User: The target is prefoldin subunit alpha from Methanosarcinaceae.

Target sequence: MAEVSEEIRNLAARHQEFQRQAEALRQEMSMVQASIASCDQAIATINELKAASEAGRAAETMVPVGFGSYVYAEVKNPDKVVVNLGAGFSAEETAEAAVETLNRRKEQLTKILEQMNASLTKIAQGMQALETEAAKIQPGQA

Starting minibinder: VKRAEDPNGTRLIADNDNSGSGSSPRARAFEAFLDFVFALFDNGSADDDDIEAPIAFFSASMEEVKEEERR

Here is the predicted structure of the unmutated complex.
Amino acid sequence: MAEVSEEIRNLAARHQEFQRQAEALRQEMSMVQASIASCDQAIATINELKAASEAGRAAETMVPVGFGSYVYAEVKNPDKVVVNLGAGFSAEETAEAAVETLNRRKEQLTKILEQMNASLTKIAQGMQALETEAAKIQPGQA
Amino acid sequence: VKRAEDPNGTRLIADNDNSGSGSSPRARAFEAFLDFVFALFDNGSADDDDIEAPIAFFSASMEEVKEEERR
Repeated sequence: MAEVSEEIRNLAARHQEFQRQAEALRQEMSMVQASIASCDQAIATINELKAASEAGRAAETMVPVGFGSYVYAEVKNPDKVVVNLGAGFSAEETAEAAVETLNRRKEQLTKILEQMNASLTKIAQGMQALETEAAKIQPGQA
Repeated sequence: VKRAEDPNGTRLIADNDNSGSGSSPRARAFEAFLDFVFALFDNGSADDDDIEAPIAFFSASMEEVKEEERR
């Protein structure tokens, strides 16, 4: 088509903007998903150390020392956990309280992810509506 | 980073290395977003429908990061 109506051009621009928004939102959702996985990892580690201690075994873990490298260490008191509360603060909690805090944070992250997914669905619906409008103007080019 | 011991057994630990030299701009934007939303949830101000504005603020912060990275 040698000439595209201003209306078709406007619909295409809006569709492209929705595509950009969807891609950005997916990247942001990936960051939230990684935080949920991090909460799960922390919970699993705390529970593992507590179980070892209750069984009379050494509560061993690997401590990062930089450049993706670790040293093995024995955890002196597995019932003493420093939990990140956010805003530059942490709290010392028992293992049980720490797991409760981490589970609450995971639930909150899940709610954030659900809202982001709902927003992504709305963007997809908007894109479909624009495709339908474009088909009305130029049948057979949809 | 130095850890302080409270003789009363109560420990609230502030992050002593808060220069930001070890944090990327993306990580800082995400942390600020989570701090904001967690405060809303902890205060009982947010439910599933009330977090759209915090998400929009996060998206805007990420756009600023992308603009700076393009330089």

Model: Every structure and binding effect here, however believable, is computed rather than measured.

User: What does the first trial, R26F/F41I, do to the binder?

Model: It is computed to be strongly unfavorable. Binder Arg26 only grazes target Met31, while Phe41 rests against the target's Gln108 and Lys111. The variant has no reliable pose, so losing that ring is only a suspected cause.

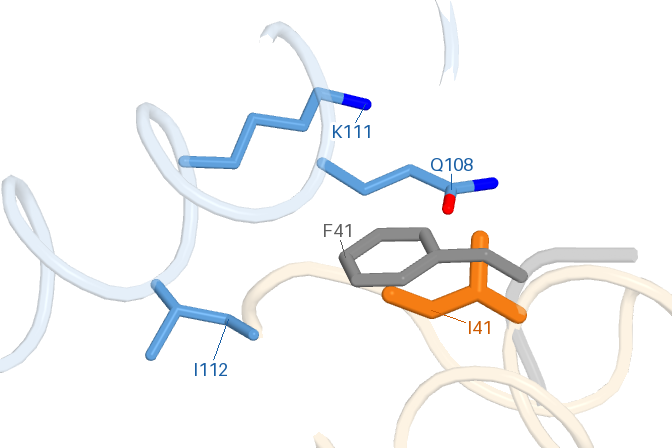
F41I near target Gln108, Lys111 and Ile112, with the old side chain gray, the new one orange and target residues blue. These views use one predicted model apiece and draw its polar contacts as dashes; the discussion ignores those that don't recur across predictions.

User: And F30W/I51W?

Model: This is a poorer predicted binder than the start. Binder Trp30 keeps phenylalanine's contacts with target Met31 and Val32 but loses Ser35. Trp51 stays on target Ile112, trading Lys111 for Gln115. Contacts along the target's strands also slip, so the extra bulk may disturb the wider fit.

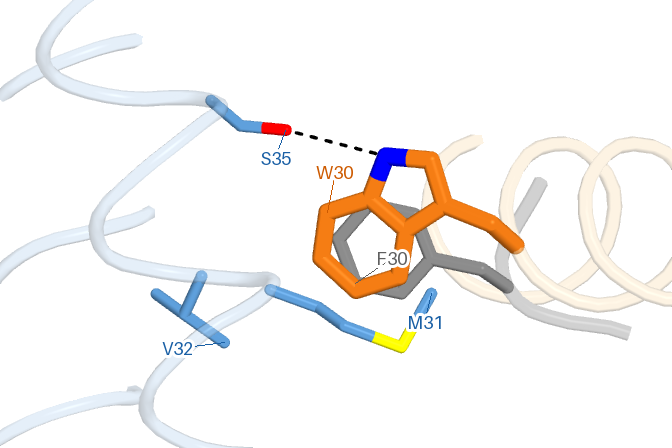
F30W beside target Met31, Val32 and Ser35.

User: How about R3V/D15N?

Model: The pair is computed to be favorable and becomes the incumbent. Binder Val3 gives up arginine's faint touch on target Glu92, and Asn15 keeps aspartate's backbone hydrogen bond to target Gly88. Binder Phe58 gains target Met31, but these small changes don't clearly explain the result.

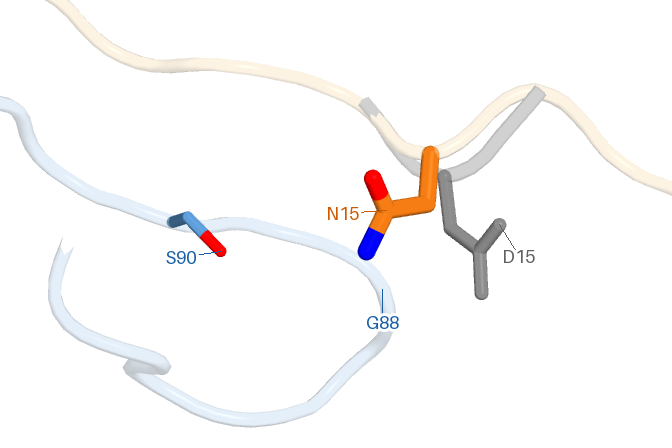
D15N with target Gly88 and Ser90.

User: What about S59H, in the binder's second helix?

Model: It gives a better predicted binder and is carried forward. Serine already hydrogen-bonds to target Glu28; histidine does so and also packs against it. A polar ring that offers both kinds of contact probably accounts for the gain.

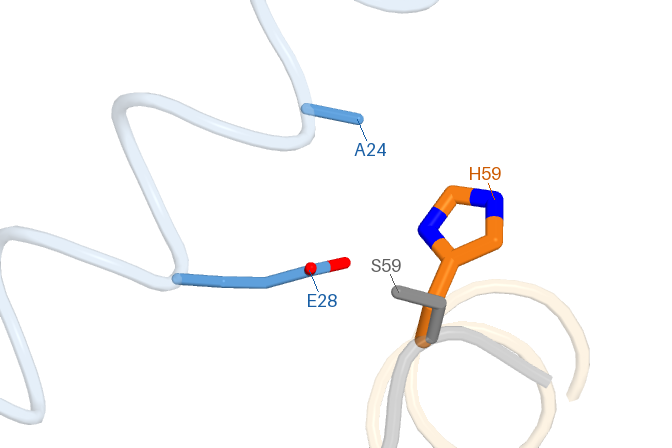
S59H near target Ala24 and Glu28.

User: What happens with H59Y/M62Q?

Model: That trial is computed to be highly unfavorable, and the pose moves. Binder residue 59 leaves target Glu28 to pack on Gln21 and hydrogen-bond to its backbone. Binder residue 62 goes from target Met31 to Ala24. The new contacts apparently don't replace the old anchors.

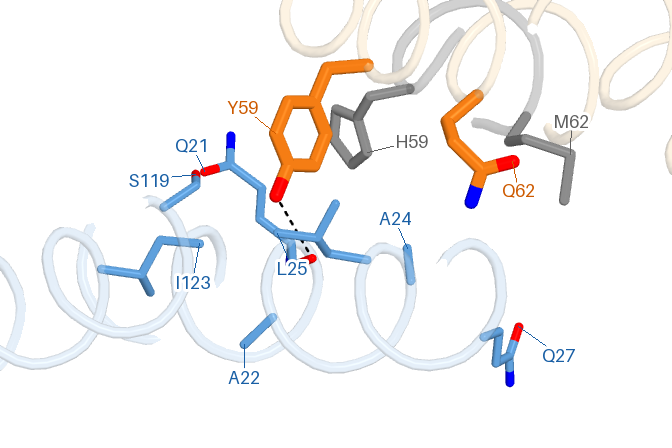
H59Y/M62Q among target Gln21, Ala24, Leu25 and Gln27.

User: And M62R alone?

Model: It makes a far poorer predicted binder, with no dependable pose. The incumbent's Met62 lies against target Met31. Arginine might seem suited to nearby target Glu28, but the result suggests this spot prefers a nonpolar side chain.

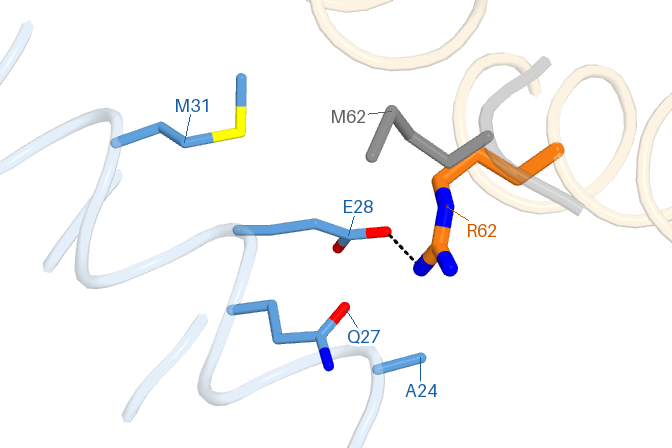
M62R with target Ala24, Gln27, Glu28 and Met31.

User: How does L12F/I13M/R26H/I55T fare?

Model: The set is computed to be very unfavorable. On the binder's strand, Phe12 adds target Leu85 to its Ala91 contact, while Met13 stops packing on target Ser90 but keeps the backbone bond. His26 loses arginine's hydrogen bond to target Gln27. Binder Ile55 covers target Ile112, Gln115 and Met116, whereas threonine merely brushes the last two. That lost hydrophobic cover is a plausible cause, though no swap is isolated.

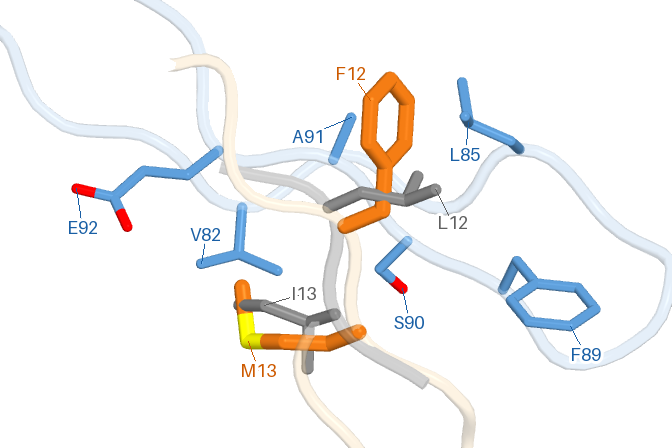
L12F/I13M near target Val82, Leu85, Ser90 and Ala91.

User: What of L34E/F41R/F58Y/E63Q?

Model: The result is a much poorer predicted binder that finds no convincing pose. Charges replace binder Leu34, near target Leu109, and Phe41, on target Gln108 and Lys111. Binder Phe58, against target Glu28, Met31 and Met116, gains a hydroxyl. Added polarity at packing sites may outweigh any relief of repulsion between binder Glu63 and target Glu28.

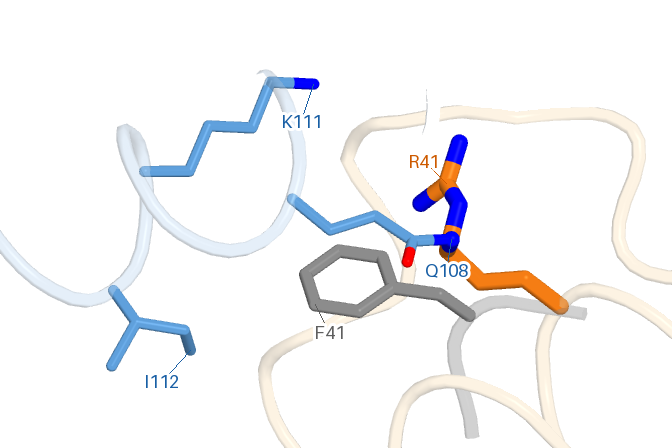
F41R beside target Gln108, Lys111 and Ile112.

User: And F33I/I51S?

Model: These swaps are computed to be strongly unfavorable, leaving the pose uncertain. In the incumbent, Phe33 packs against target Ile112 and Ile51 against target Gln115. Shrinking both likely removes too much nonpolar surface facing that helix.

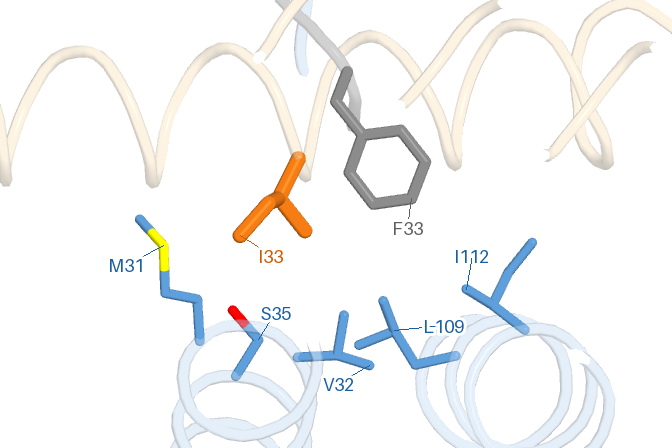
F33I, overlaid on the earlier pose, with target Met31, Val32, Leu109 and Ile112.

User: What does F38I do?

Model: It is computed to be about neutral, so the incumbent stays. Binder Phe38 touches target Arg105, Gln108 and Leu109; isoleucine keeps Arg105 and picks up Leu85. Binder Leu34 settles onto target Leu109, perhaps compensating for the missing ring.

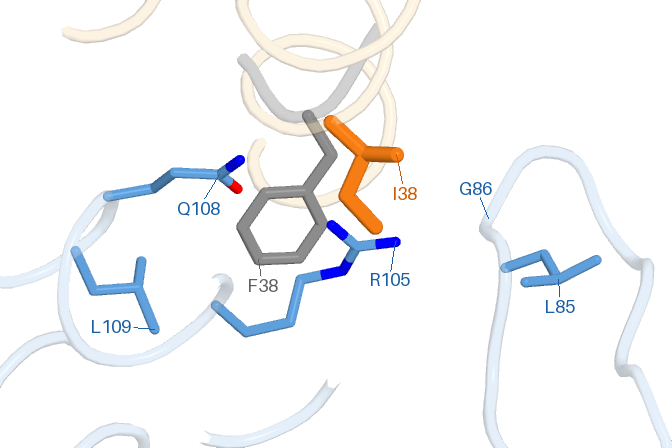
F38I among target Leu85, Arg105, Gln108 and Leu109.

User: How about T10R/S45L/E52S/F57D?

Model: This is a better predicted binder and the new incumbent. Where binder Thr10 only skims the target's strand, arginine packs on Ala91 and forms a salt bridge with Glu93. Binder positions 45 and 57 make no lasting target contact before or after, and 52 still just grazes target Gln115. Binder Asp42 also gains a salt bridge to target Arg104. The charge pairing is an appealing explanation, but the four swaps share the credit.

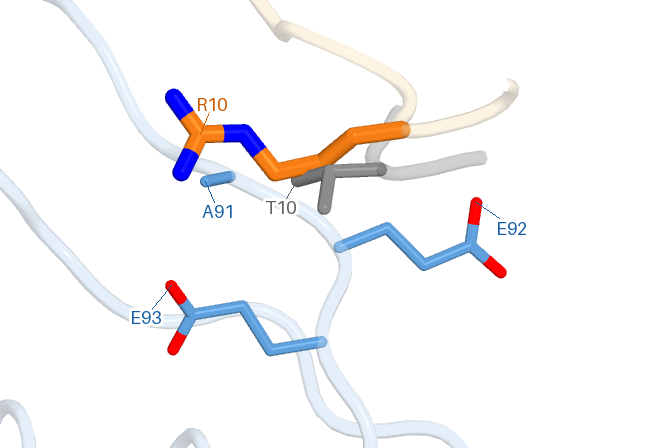
T10R alongside target Ala91, Glu92 and Glu93.

User: What follows from D49E/H59S?

Model: The combination is computed to be unfavorable. Binder Asp49 packs and forms a salt bridge with target Lys111; the longer glutamate loses both, retaining only a backbone hydrogen bond to target Gln115. Ser59 still bonds to target Glu28 but no longer packs there, undoing the earlier gain. Both losses may contribute.

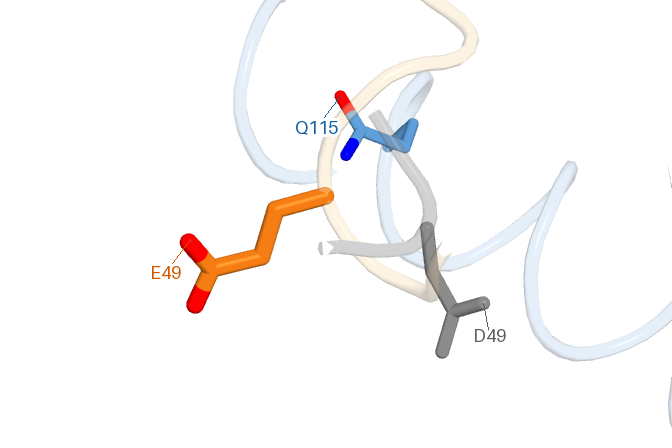
D49E near target Gln115, with the old binder overlaid on the new pose.

User: And R26L/D49Y/S52E/I55V?

Model: It yields a far poorer predicted binder. Binder Tyr49 loses aspartate's hold on target Lys111 and Gln115. Leu26, like arginine, hardly reaches target Met31, and Val55 keeps target Met116 while adding Gln115. Glu52 gains packing on target Gln115 and a salt bridge to Lys122, yet cannot rescue the set. Suspicion again falls on losing Asp49, without proof.

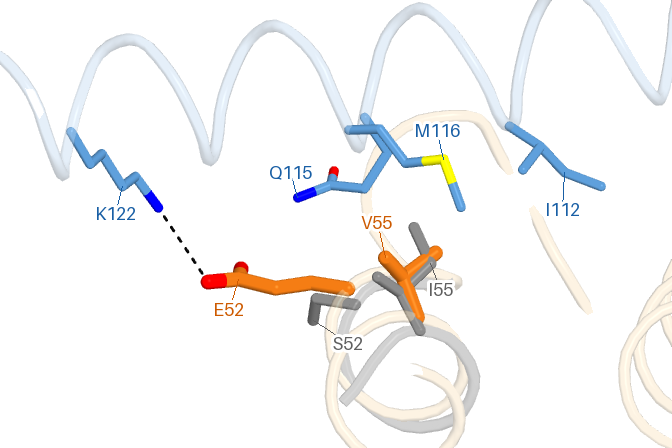
S52E/I55V with target Ile112, Gln115, Met116 and Lys122.

User: What about V1S/I51L?

Model: It is an essentially unchanged predicted binder and is not kept. Binder residue 1 stays clear of the target. Leu51 reproduces isoleucine's packing on target Ile112 and Gln115 and its backbone bond to Gln115, as suits a hydrophobic residue of equal size.

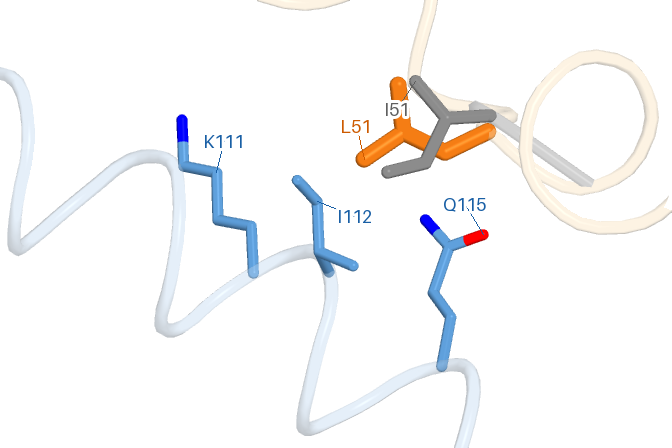
I51L beside target Lys111, Ile112 and Gln115.

User: How does I13K/R26T turn out?

Model: It is computed to be roughly neutral, and the incumbent stands. Binder Lys13 loses isoleucine's packing on target Val82 and Ser90, along with the backbone bond to Ser90. Binder Thr26 sits more firmly on target Met31 than arginine, and Phe58 joins it. These gains may offset the loss, or position 13 may matter less than it appears.

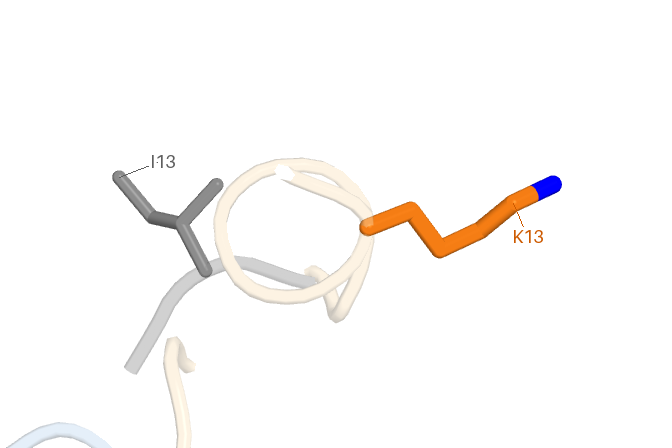
I13K, with the old binder overlaid on the new pose and no target residue close enough to draw.

User: And D35N/F41W?

Model: Together they are computed to be highly unfavorable. Binder Asp35 packs on target Ala87 and hydrogen-bonds to its backbone; asparagine only rests on Gly86. Trp41 adds target Ile112 to phenylalanine's contacts, but binder Phe33 loses target Met116 and Asp42 loses its bond to target Gln108. The missing loop bond, crowding by the larger ring, or both could be responsible.

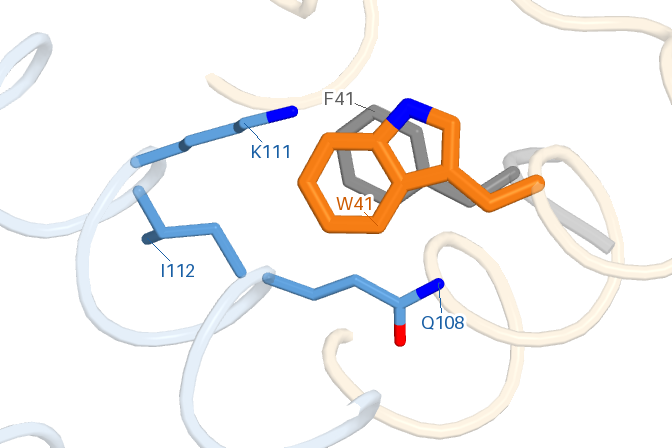
F41W against target Gln108, Lys111 and Ile112.

User: What does V1S do by itself?

Model: It is computed to be about neutral and is not adopted. Neither side chain at the binder's tip holds the target. This suggests that I51L, its earlier partner, is near neutral too.

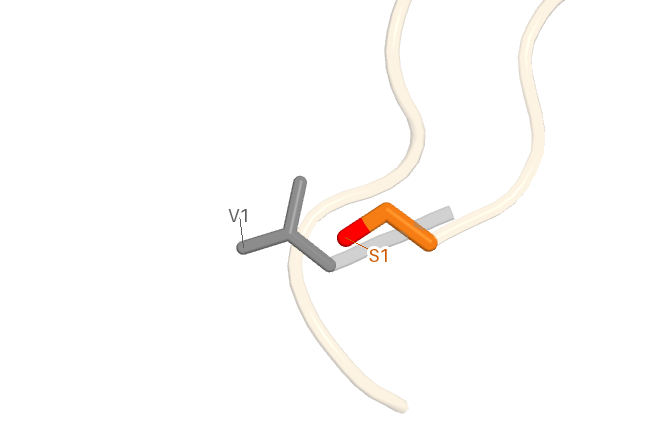
V1S, with no target residue near enough to draw.

User: Which design is best overall, and what does this target want?

Model: The incumbent carrying R3V/T10R/D15N/S45L/E52S/F57D/S59H is best, a far better predicted binder than the start, with a confidently modelled interface.

Final sequence: VKVAEDPNGRRLIANNDNSGSGSSPRARAFEAFLDFVFALFDNGLADDDDISAPIADFHASMEEVKEEERR

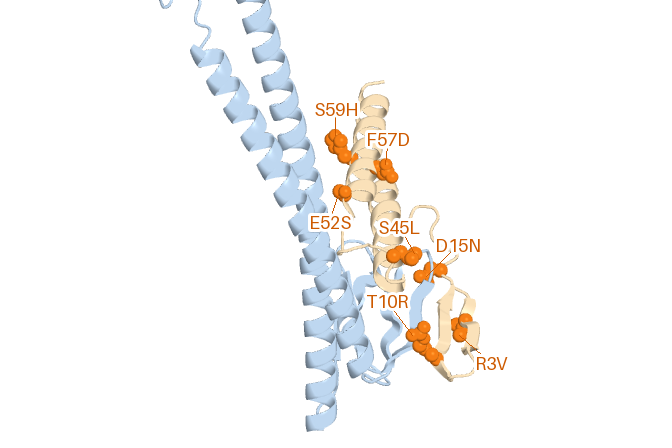
The final complex, with the target pale blue, the binder pale orange and side chains that differ from the start as orange spheres.

The predictions favor hydrophobic cover on the target's helices: binder Phe30 on target Met31 and Val32, and binder Phe33, Leu34, Val37, Phe41, Ile51, Ile55 and Phe58 along the target's face from Gln108 to Met116. Isoleucine is tolerated at binder position 38, and apparently leucine at 51. Near target Glu28, they favor binder His59, the one gain traced to a single swap, and methionine over arginine at 62.

Around this core, the favored design pairs a binder strand with the target's Gly88 to Glu92 and matches charges: binder Arg10 and Arg11 with target Glu93 and Glu92, binder Asp42 with target Arg104 and Arg105, and binder Asp49 with target Lys111. Binder Asp35 holds the backbone of target Ala87.

The predictions argue against charged or small polar residues in the core, enlarging its side chains to tryptophan, and replacing binder Asp35, Phe41 or Asp49, although most of these warnings rest on combined swaps.